Side-chain substitutions in a nanobody against a Leptonema illini ACT domain protein

The target was the amino acid-binding ACT domain protein of Leptonema illini.

Target sequence: MKSFSCTVAGDRELILEIRTPSIKEGTLYRLSAAIYSLDLDIYSGDIDTLEEDGELYSYDRFVLRTMVDGSARKLSEIGLKLGMLMEALLSDDSDPEELIRAGEKEIPRPESFFEAGVEVLFDQNTEKGETTMYLEAPDRPGLLFTVARLLFRHDVNIVSATLRSTYGGHARDLFHLQSKGKPLSAEKIEALSSFLSQFTASEN

Starting nanobody, numbered sequentially rather than by an antibody scheme: EVQLVESGGGLVQAGGSLRLFCAASGFTISDYYVAWLRQAPGKRREWVALIRTDGSTRYADSVKDRFTISRDNAKNTVSLQMNSLKPEDTAIYFCARITKKLLDLWGQGTQVTVSS

This is the structural model for those sequences.
Amino acid sequence: MKSFSCTVAGDRELILEIRTPSIKEGTLYRLSAAIYSLDLDIYSGDIDTLEEDGELYSYDRFVLRTMVDGSARKLSEIGLKLGMLMEALLSDDSDPEELIRAGEKEIPRPESFFEAGVEVLFDQNTEKGETTMYLEAPDRPGLLFTVARLLFRHDVNIVSATLRSTYGGHARDLFHLQSKGKPLSAEKIEALSSFLSQFTASEN
Amino acid sequence: EVQLVESGGGLVQAGGSLRLFCAASGFTISDYYVAWLRQAPGKRREWVALIRTDGSTRYADSVKDRFTISRDNAKNTVSLQMNSLKPEDTAIYFCARITKKLLDLWGQGTQVTVSS
């Protein structure tokens, strides 16, 4: 059973809480598309996989900031639209990129985020059966979508994540990753690293 | 036989200081990025500090301005100076070498316990 809550939390802030009762590949890729399509910036996020009554579910909490000046009514309308888009994207009917194009927005280009300096590190954590990815990049709308799309296209599932903005305008994000229920292979880590490195000229 | 060995852990009261050391053998530590990570009981391992080949450094927000990573090329070591320690800094601390974005060589870890 899905549940969704979007609450106006301040002048330009929304708190989004989502519970999805089954784990579906590409959930964060789809959620981030909805967030991006409404020009919302992610100030912070916590993505978790939890268990209740022997069943796994995803529980996600985001603090979002709107770029649009507006009243509490306008923020509430954005929250309702976000809920409608997320419901559509979490069915199997919708293509995340088509949603972005329908909203007359361009698909984010990886170059726009990563050419200014991406820091990524991978930690193979056999204790949890996961690969941890530490990411620092410029904190701009569409960053999570771009990262989630990359991971989805490489057959990588995000088990949990912690998303944080720094005072310097950078995102410092932590992702716990699996592919087919296992840590990422060395080959897959190298492929992801090579893709991200092609945008940074001074990589050692 | 390539290895990293941590030392300098122990028990310290809150507000105190410790200095951890990471000694490399079988390779030249200054040729690699080196990181310190830590793992508290029941928690996932987390990144703490990084030193690059050019000597530049990076820190997790939770330890910035309290911890200092440095390298001694003559001794082939990397160290972590930890000041203003808090109970939440209690963890096993690991040093690790970085090759192509992967933490690919680990020490066995050294325990740091901060009591209130």
């Amino acid at each position: 059973m899905k549940s969704f809550s979007c609450t106006v939390a301040g002048d330009r802030e929304l708190i989004l809480e989502i519970r999805t009762p089954s784990i579906k590949e590409g959930t964060l890729y789809r959620l981030s598309a909805a967030i991006y399509s409404l020009d919302l910036d992610i100030y912070s996020g916590d993505i978790d996989t939890l268990e209740e009554d022997g069943e796994l579910y995803s529980y996600d909490r985001f603090v979002l900031r709107t770029m649009v000046d507006g009243s509490a009514r306008k923020l509430s309308e954005i929250g309702l639209k976000l809920g409608m888009l997320m419901e559509a994207l979490l069915s199997d009917d919708s293509d995340p990129e088509e949603l972005i194009r329908a909203g007359e927005k361009e698909i984010p280009r990886p170059e726009s985020f990563f050419e200014a300096g991406v820091e990524v590190l991978f930690d193979q954590n056999t204790e949890k059966g996961e690969t941890t990815m530490y990411l620092e990049a410029p904190d701009r709308p569409g960053l999570l979508f771009t990262v989630a799309r990359l991971l989805f296209r490489h057959d990588v599932n995000i088990v949990s994540a912690t998303l944080r903005s720094t005072y310097g305008g950078h995102a410092r994000d932590l992702f716990h990753l699996q592919s087919k229920g296992k840590p990422l292979s060395a080959e897959k880590i190298e492929a992801l690293s090579s893709f991200l490195s092609q945008f940074t000229a001074s990589e050692n | 036989e390539v290895q990293l060995v941590e030392s300098g852990g122990g028990l310290v009261q809150a507000g105190g200081s410790l200095r951890l050391f990471c000694a490399a053998s079988g390779f030249t530590i200054s040729d690699y990025y080196v990181a310190w990570l830590r793992q508290a009981p029941g928690k996932r391992r987390e990144w703490v500090a990084l030193i690059r080949t050019d000597g530049s450094t990076r820190y997790a927000d939770s330890v910035k301005d309290r911890f200092t990573i440095s390298r001694d090329n003559a001794k082939n070591t990397v160290s972590l100076q930890m000041n203003s320690l808090k109970p939440e800094d209690t963890a096993i601390y690991f040093c690790a070498r970085i090759t192509k974005k992967l933490l690919d060589l680990w020490g066995q870890g050294t325990q740091v316990t901060v009591s209130s």

All structures and binding effects described here were predicted by computation, and none was measured.

Carrying I98A and L103E in CDR3, the first candidate was probably a much weaker binder than the starting design, the initial incumbent. Binder I98 had rested against target L121, while binder L103 had lain against target F122 and D123 and formed a backbone hydrogen bond with F122. The candidate could not be placed reliably on the target. Plausibly, alanine withdrew hydrophobic surface and glutamate brought a negative charge too near D123.

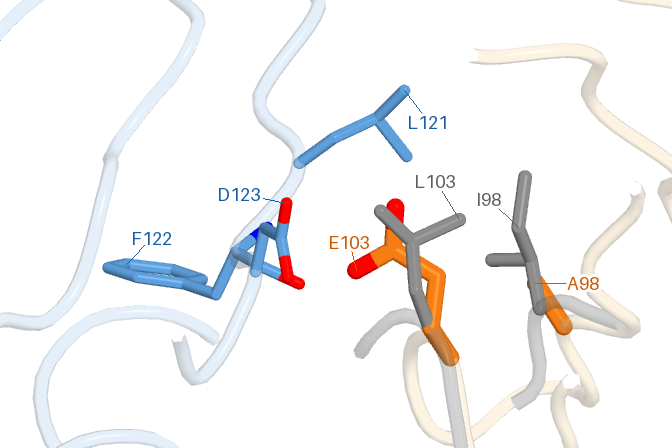
L103E and I98A are overlaid on the earlier pose near target L121, F122 and D123, with old side chains gray, new ones orange and target residues blue. Here and below, any dashes link polar atoms that lie close in one sampled model; the description keeps to bonds found in a majority of the models.

Under T53N in CDR2 and L102I and L103V in CDR3, the interface was predicted to become weaker. Binder T53 had only grazed target N204, whereas both leucines had leaned on target F122. No dependable pose emerged. Isoleucine and valine remain hydrophobic but branch nearer the backbone, so shape may have mattered here as well as hydrophobicity.

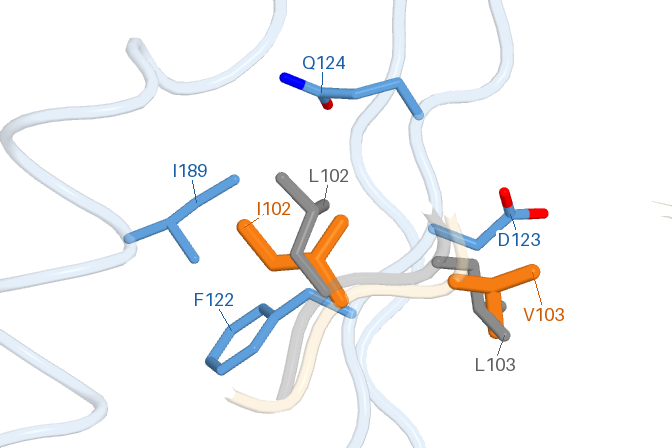
L103V and L102I are shown near target F122, D123, Q124 and I189.

The candidate bearing R52K and R58K in CDR2 and K101L in CDR3 was flagged as probably tighter, and it became the incumbent. Binder K52 preserved the salt bridge to target E119. Position 58 gave up a salt bridge to target E136 and an unfavorable proximity to R172, instead meeting E119 and hydrogen bonding to the G117 backbone. Binder L101 lost the lysine's salt bridge to target E203 but kept the backbone bond to F122 and nestled against F122, S193 and L196. Leucine appeared well suited to this largely nonpolar site between strand and helix, although its contribution was not isolated.

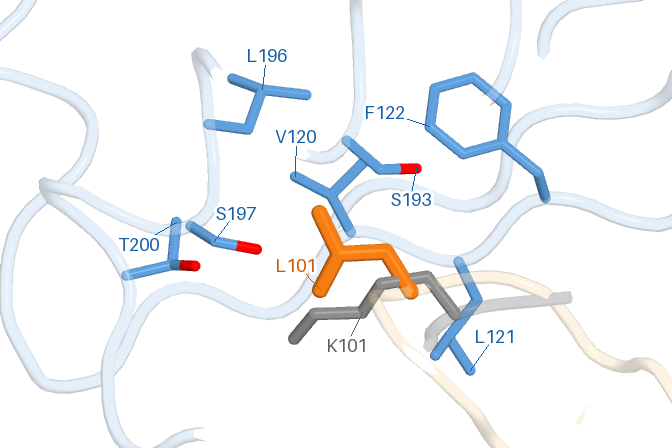
K101L is shown among target V120, F122, S193 and L196.

With Y33H in CDR1, L50A in CDR2 and L101G, the modelled association seemed to deteriorate. Binder H33 picked up a contact with target E203, but A50 no longer reached E119. Binder G101 retained the backbone bond to target F122 while losing all side-chain packing with F122, S193 and L196. The backbone bond apparently could not compensate for the removal of two leucine side chains.

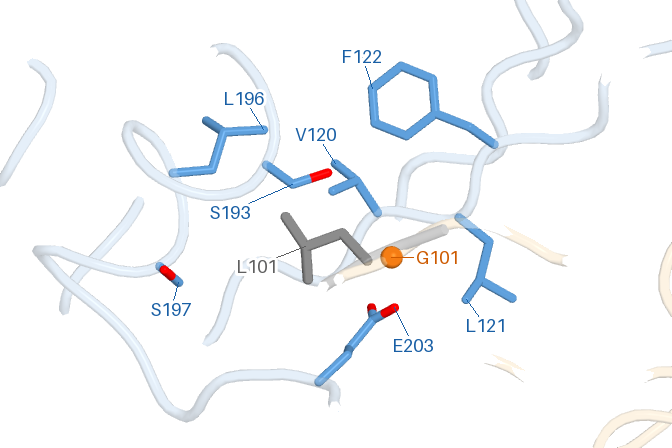
L101G is shown near target F122, S193 and L196.

Upon substitution with Y33D, K52H and, in CDR3, T99S, the complex was predicted to form about as readily, and the incumbent stayed. Binder Y33 and T99 had merely brushed the target's C-terminal tail, and their replacements made no lasting contact. Binder H52 exchanged the salt bridge to target E119 for a hydrogen bond. This suggested that a neutral donor could serve there, though new framework contacts with target N125 and R172 may have offset a loss.

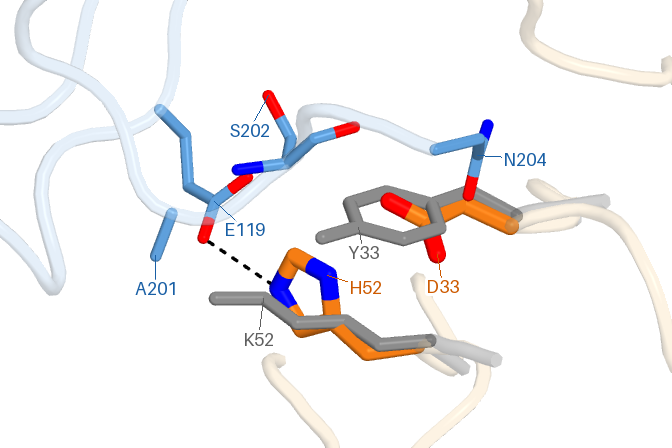
K52H and Y33D are shown with target E119, A201, S202 and N204.

Carrying Y33E, L50P and L103F, the nanobody was probably a weaker binder than the incumbent. Neither E33 nor P50 held a target contact, so the packing of position 50 on target E119 was again lost. Binder F103 kept its predecessor's contacts and added target L121, but nearby L101 slipped off F122 and gained S197. The larger ring may have displaced the loop, and proline may have disturbed the strand leading into CDR2.

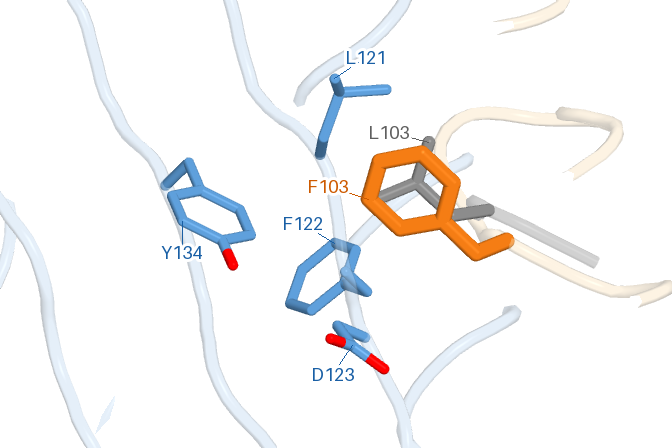
L103F is shown against target L121, F122, D123 and Y134.

Under D31S and Y33D in CDR1 together with T99V, the computed interface became stronger, and this candidate took over as incumbent. All three original residues had lightly touched the target's tail around N204, and none of the replacements engaged the target steadily. Elsewhere, binder L103 gained packing with target F122, and binder R45 with N125. The contacts at the substituted positions did not explain the gain, which may have been indirect.

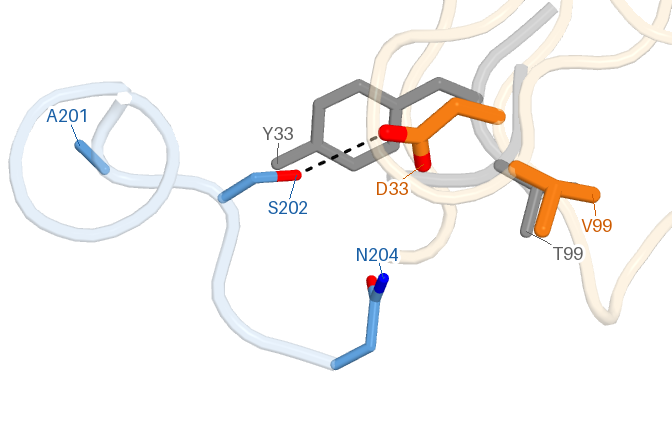
Y33D and T99V are shown near target A201, S202 and N204.

The combination of K58Y, L101T and L103Y was flagged as probably far looser than the incumbent. Binder K58 had by then formed a salt bridge with target E119, L101 had contacted target V120, F122, S193 and L196, and L103 had covered target L121, F122, D123 and Y134. The candidate had no trustworthy pose. It removed a complementary charge and put hydroxyl groups into two nonpolar sites, any of which could have been costly.

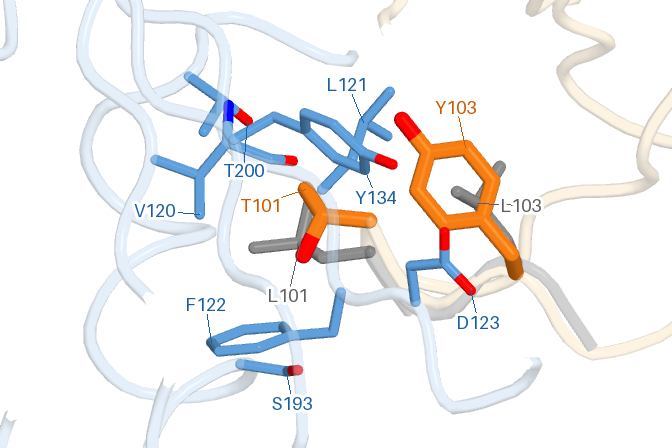
L101T and L103Y are superimposed on the earlier pose near target V120, L121, F122, D123, Y134 and S193.

With L101V, L102P and L103D, the predicted association deteriorated sharply. The three leucines had surrounded target F122, with binder L102 also reaching I189 on the target helix. No convincing placement was found. Valine is shorter than leucine, proline constrains the backbone, and aspartate would face target D123, so both the packing and the backbone pairing may have suffered.

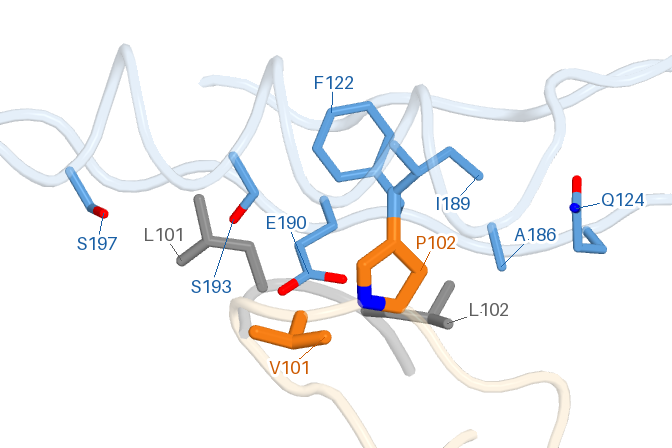
L101V and L102P are shown near target F122, I189 and S193.

Upon the CDR2 substitutions L50I and K58R, the complex was expected to form more readily, and the candidate became the incumbent. Binder I50 lay against target E119, as leucine had. Binder R58, a return to the starting residue, kept the packing and salt bridge with E119 but lost the hydrogen bond to target G117. Binder D61 also ceased to sit near the like charge of target E136. That relief, or a better fit around E119, might account for the gain, but the contacts did not settle it.

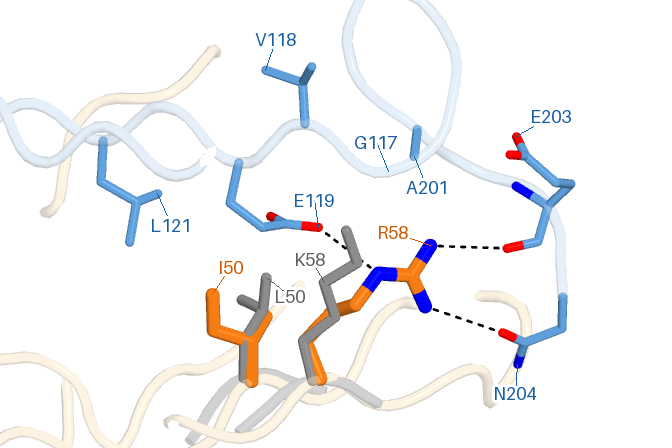
K58R and L50I are shown around target G117, E119 and L121.

Carrying D54N and S56G in CDR2 along with L103T, the nanobody was probably a much weaker binder than the incumbent. Position 54 skimmed target S202 before and after, but G56 lost the serine's hydrogen bond and packing with target N204. Binder T103 kept the backbone pairing with target F122 and added a hydrogen bond to that backbone, yet it packed only against L121, releasing F122, D123 and Y134. The extra polar bond seemed a poor exchange for leucine's broad coverage, although the loss at position 56 may have contributed.

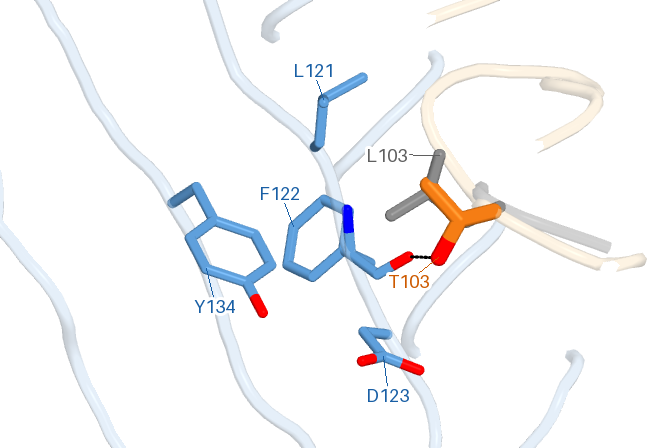
L103T is shown beside target L121, F122, D123 and Y134.

Under I98S, L101I and L102S, the interface was predicted to become far weaker. Binder I98 had covered target L121 and binder L102 had bridged target F122 and I189, nonpolar surfaces that a small, polar serine would cover poorly. Isoleucine also altered the branching at position 101, between F122 and the target helix. With no reliable pose, these explanations remained conjectural.

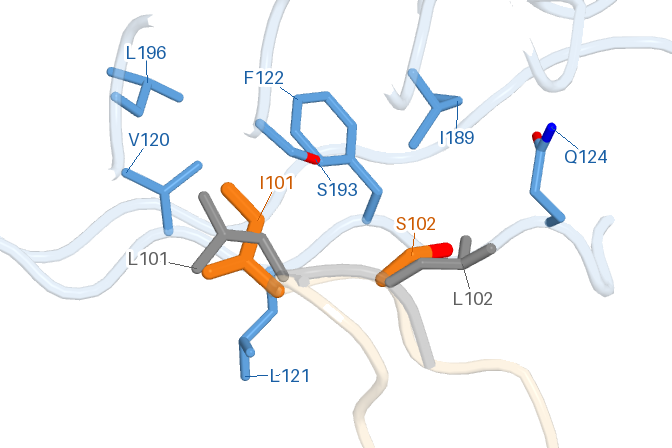
L101I and L102S are shown near target F122, I189, S193 and L196.

The candidate with L101V, L102V and L103F was flagged as probably looser than the incumbent. Binder V101 held target V120 and F122 but fell short of S193 and L196, and V102 scarcely reached F122 and I189. Binder F103 kept the same partners as leucine. The pose shifted, exchanging several framework contacts, and binder R44 lost its hold on target L174 and H176. The shorter valines probably loosened the grip of CDR3 on the target helix.

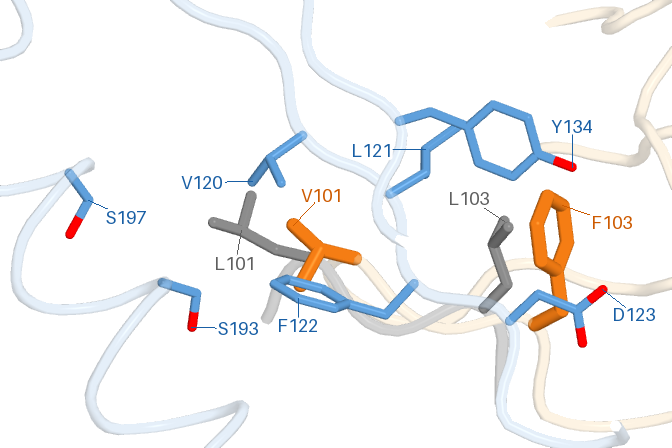
L101V and L103F are shown with target V120, L121, F122, Y134 and S193.

With K100N, L101E and L102F in CDR3, the modelled association seemed to deteriorate. Binder K100 had formed a salt bridge with target E190 and a backbone hydrogen bond to S193, whereas N100 made no persistent contact. The nanobody adopted a different pose, in which its E101 paired with the backbone of target Y167 and the charge of R172, and its F102 lay against target R164, T166 and R172. These contacts apparently could not replace those around F122, a site likely to be inhospitable to glutamate.

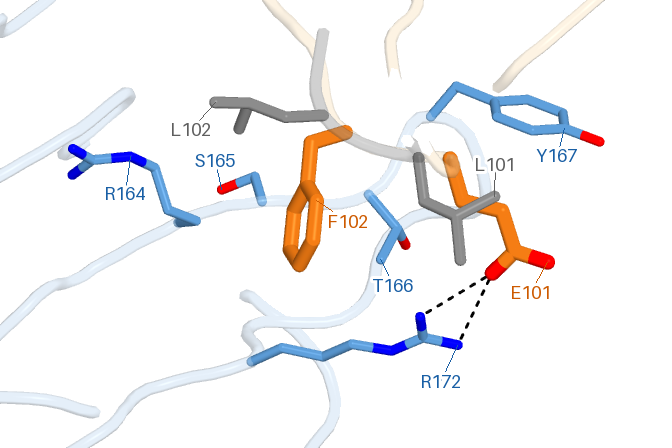
L101E and L102F are shown near target R164, T166, Y167 and R172, with the old binder laid onto the new pose.

Upon substitution with I50L, K100R and L102F, the complex was predicted to form much less readily, and no credible pose was obtained. Leucine at position 50 had contacted target E119 in earlier incumbents, and arginine retained the charge that had paired with target E190. Suspicion therefore fell on the added bulk in CDR3, particularly phenylalanine between target F122 and I189, though the three effects could not be separated.

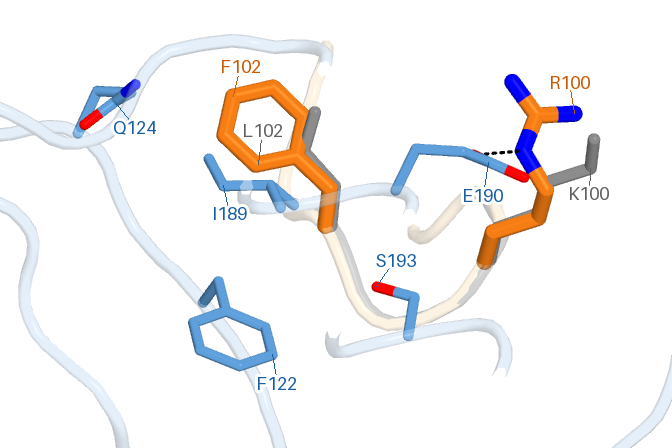
K100R and L102F are shown near target F122, I189, E190 and S193.

The best design overall was the tenth candidate, which differed from the start by D31S, Y33D, L50I, R52K, T99V and K101L. It was predicted to bind far better than the starting nanobody, with a confidently modelled interface.

Final sequence: EVQLVESGGGLVQAGGSLRLFCAASGFTISSYDVAWLRQAPGKRREWVAIIKTDGSTRYADSVKDRFTISRDNAKNTVSLQMNSLKPEDTAIYFCARIVKLLLDLWGQGTQVTVSS

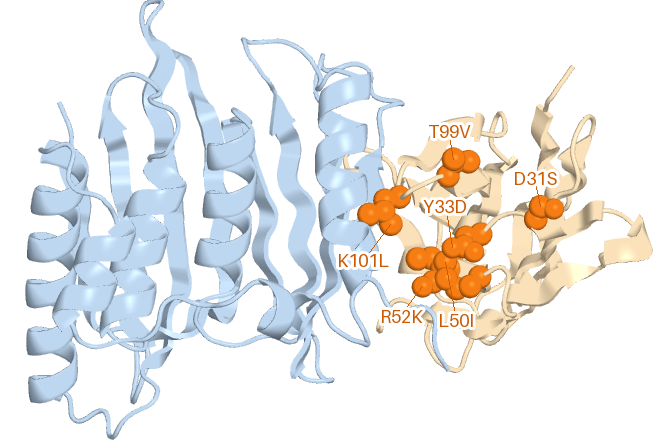
The whole final complex is shown with the target pale blue, the binder pale orange and the side chains that differ from the start as orange spheres.

Because substitutions were always tested in groups, preferences at single positions remained inferences. Above all, the predictions favored leucines at binder positions 101, 102 and 103, pairing through the backbone with target F122 and covering its neighbors, Y134 and the helix residues I189, S193 and L196. They also favored keeping I98 against target L121 and K100 opposite target E190. In CDR2, the preferred arrangement surrounded target E119 with isoleucine at 50, lysine at 52 and arginine at 58, while S56 bonded to target N204. Binder framework residues L37, R44, R45, W47, D61 and W106 supplied further contacts, including salt bridges to target E130 and D123, but were never varied. Binder positions 31, 33 and 99 appeared to need no direct contact. The predictions argued against shrinking positions 50 or 98, placing acids near target F122 and D123, and exchanging the three CDR3 leucines for small, polar, β-branched or aromatic residues.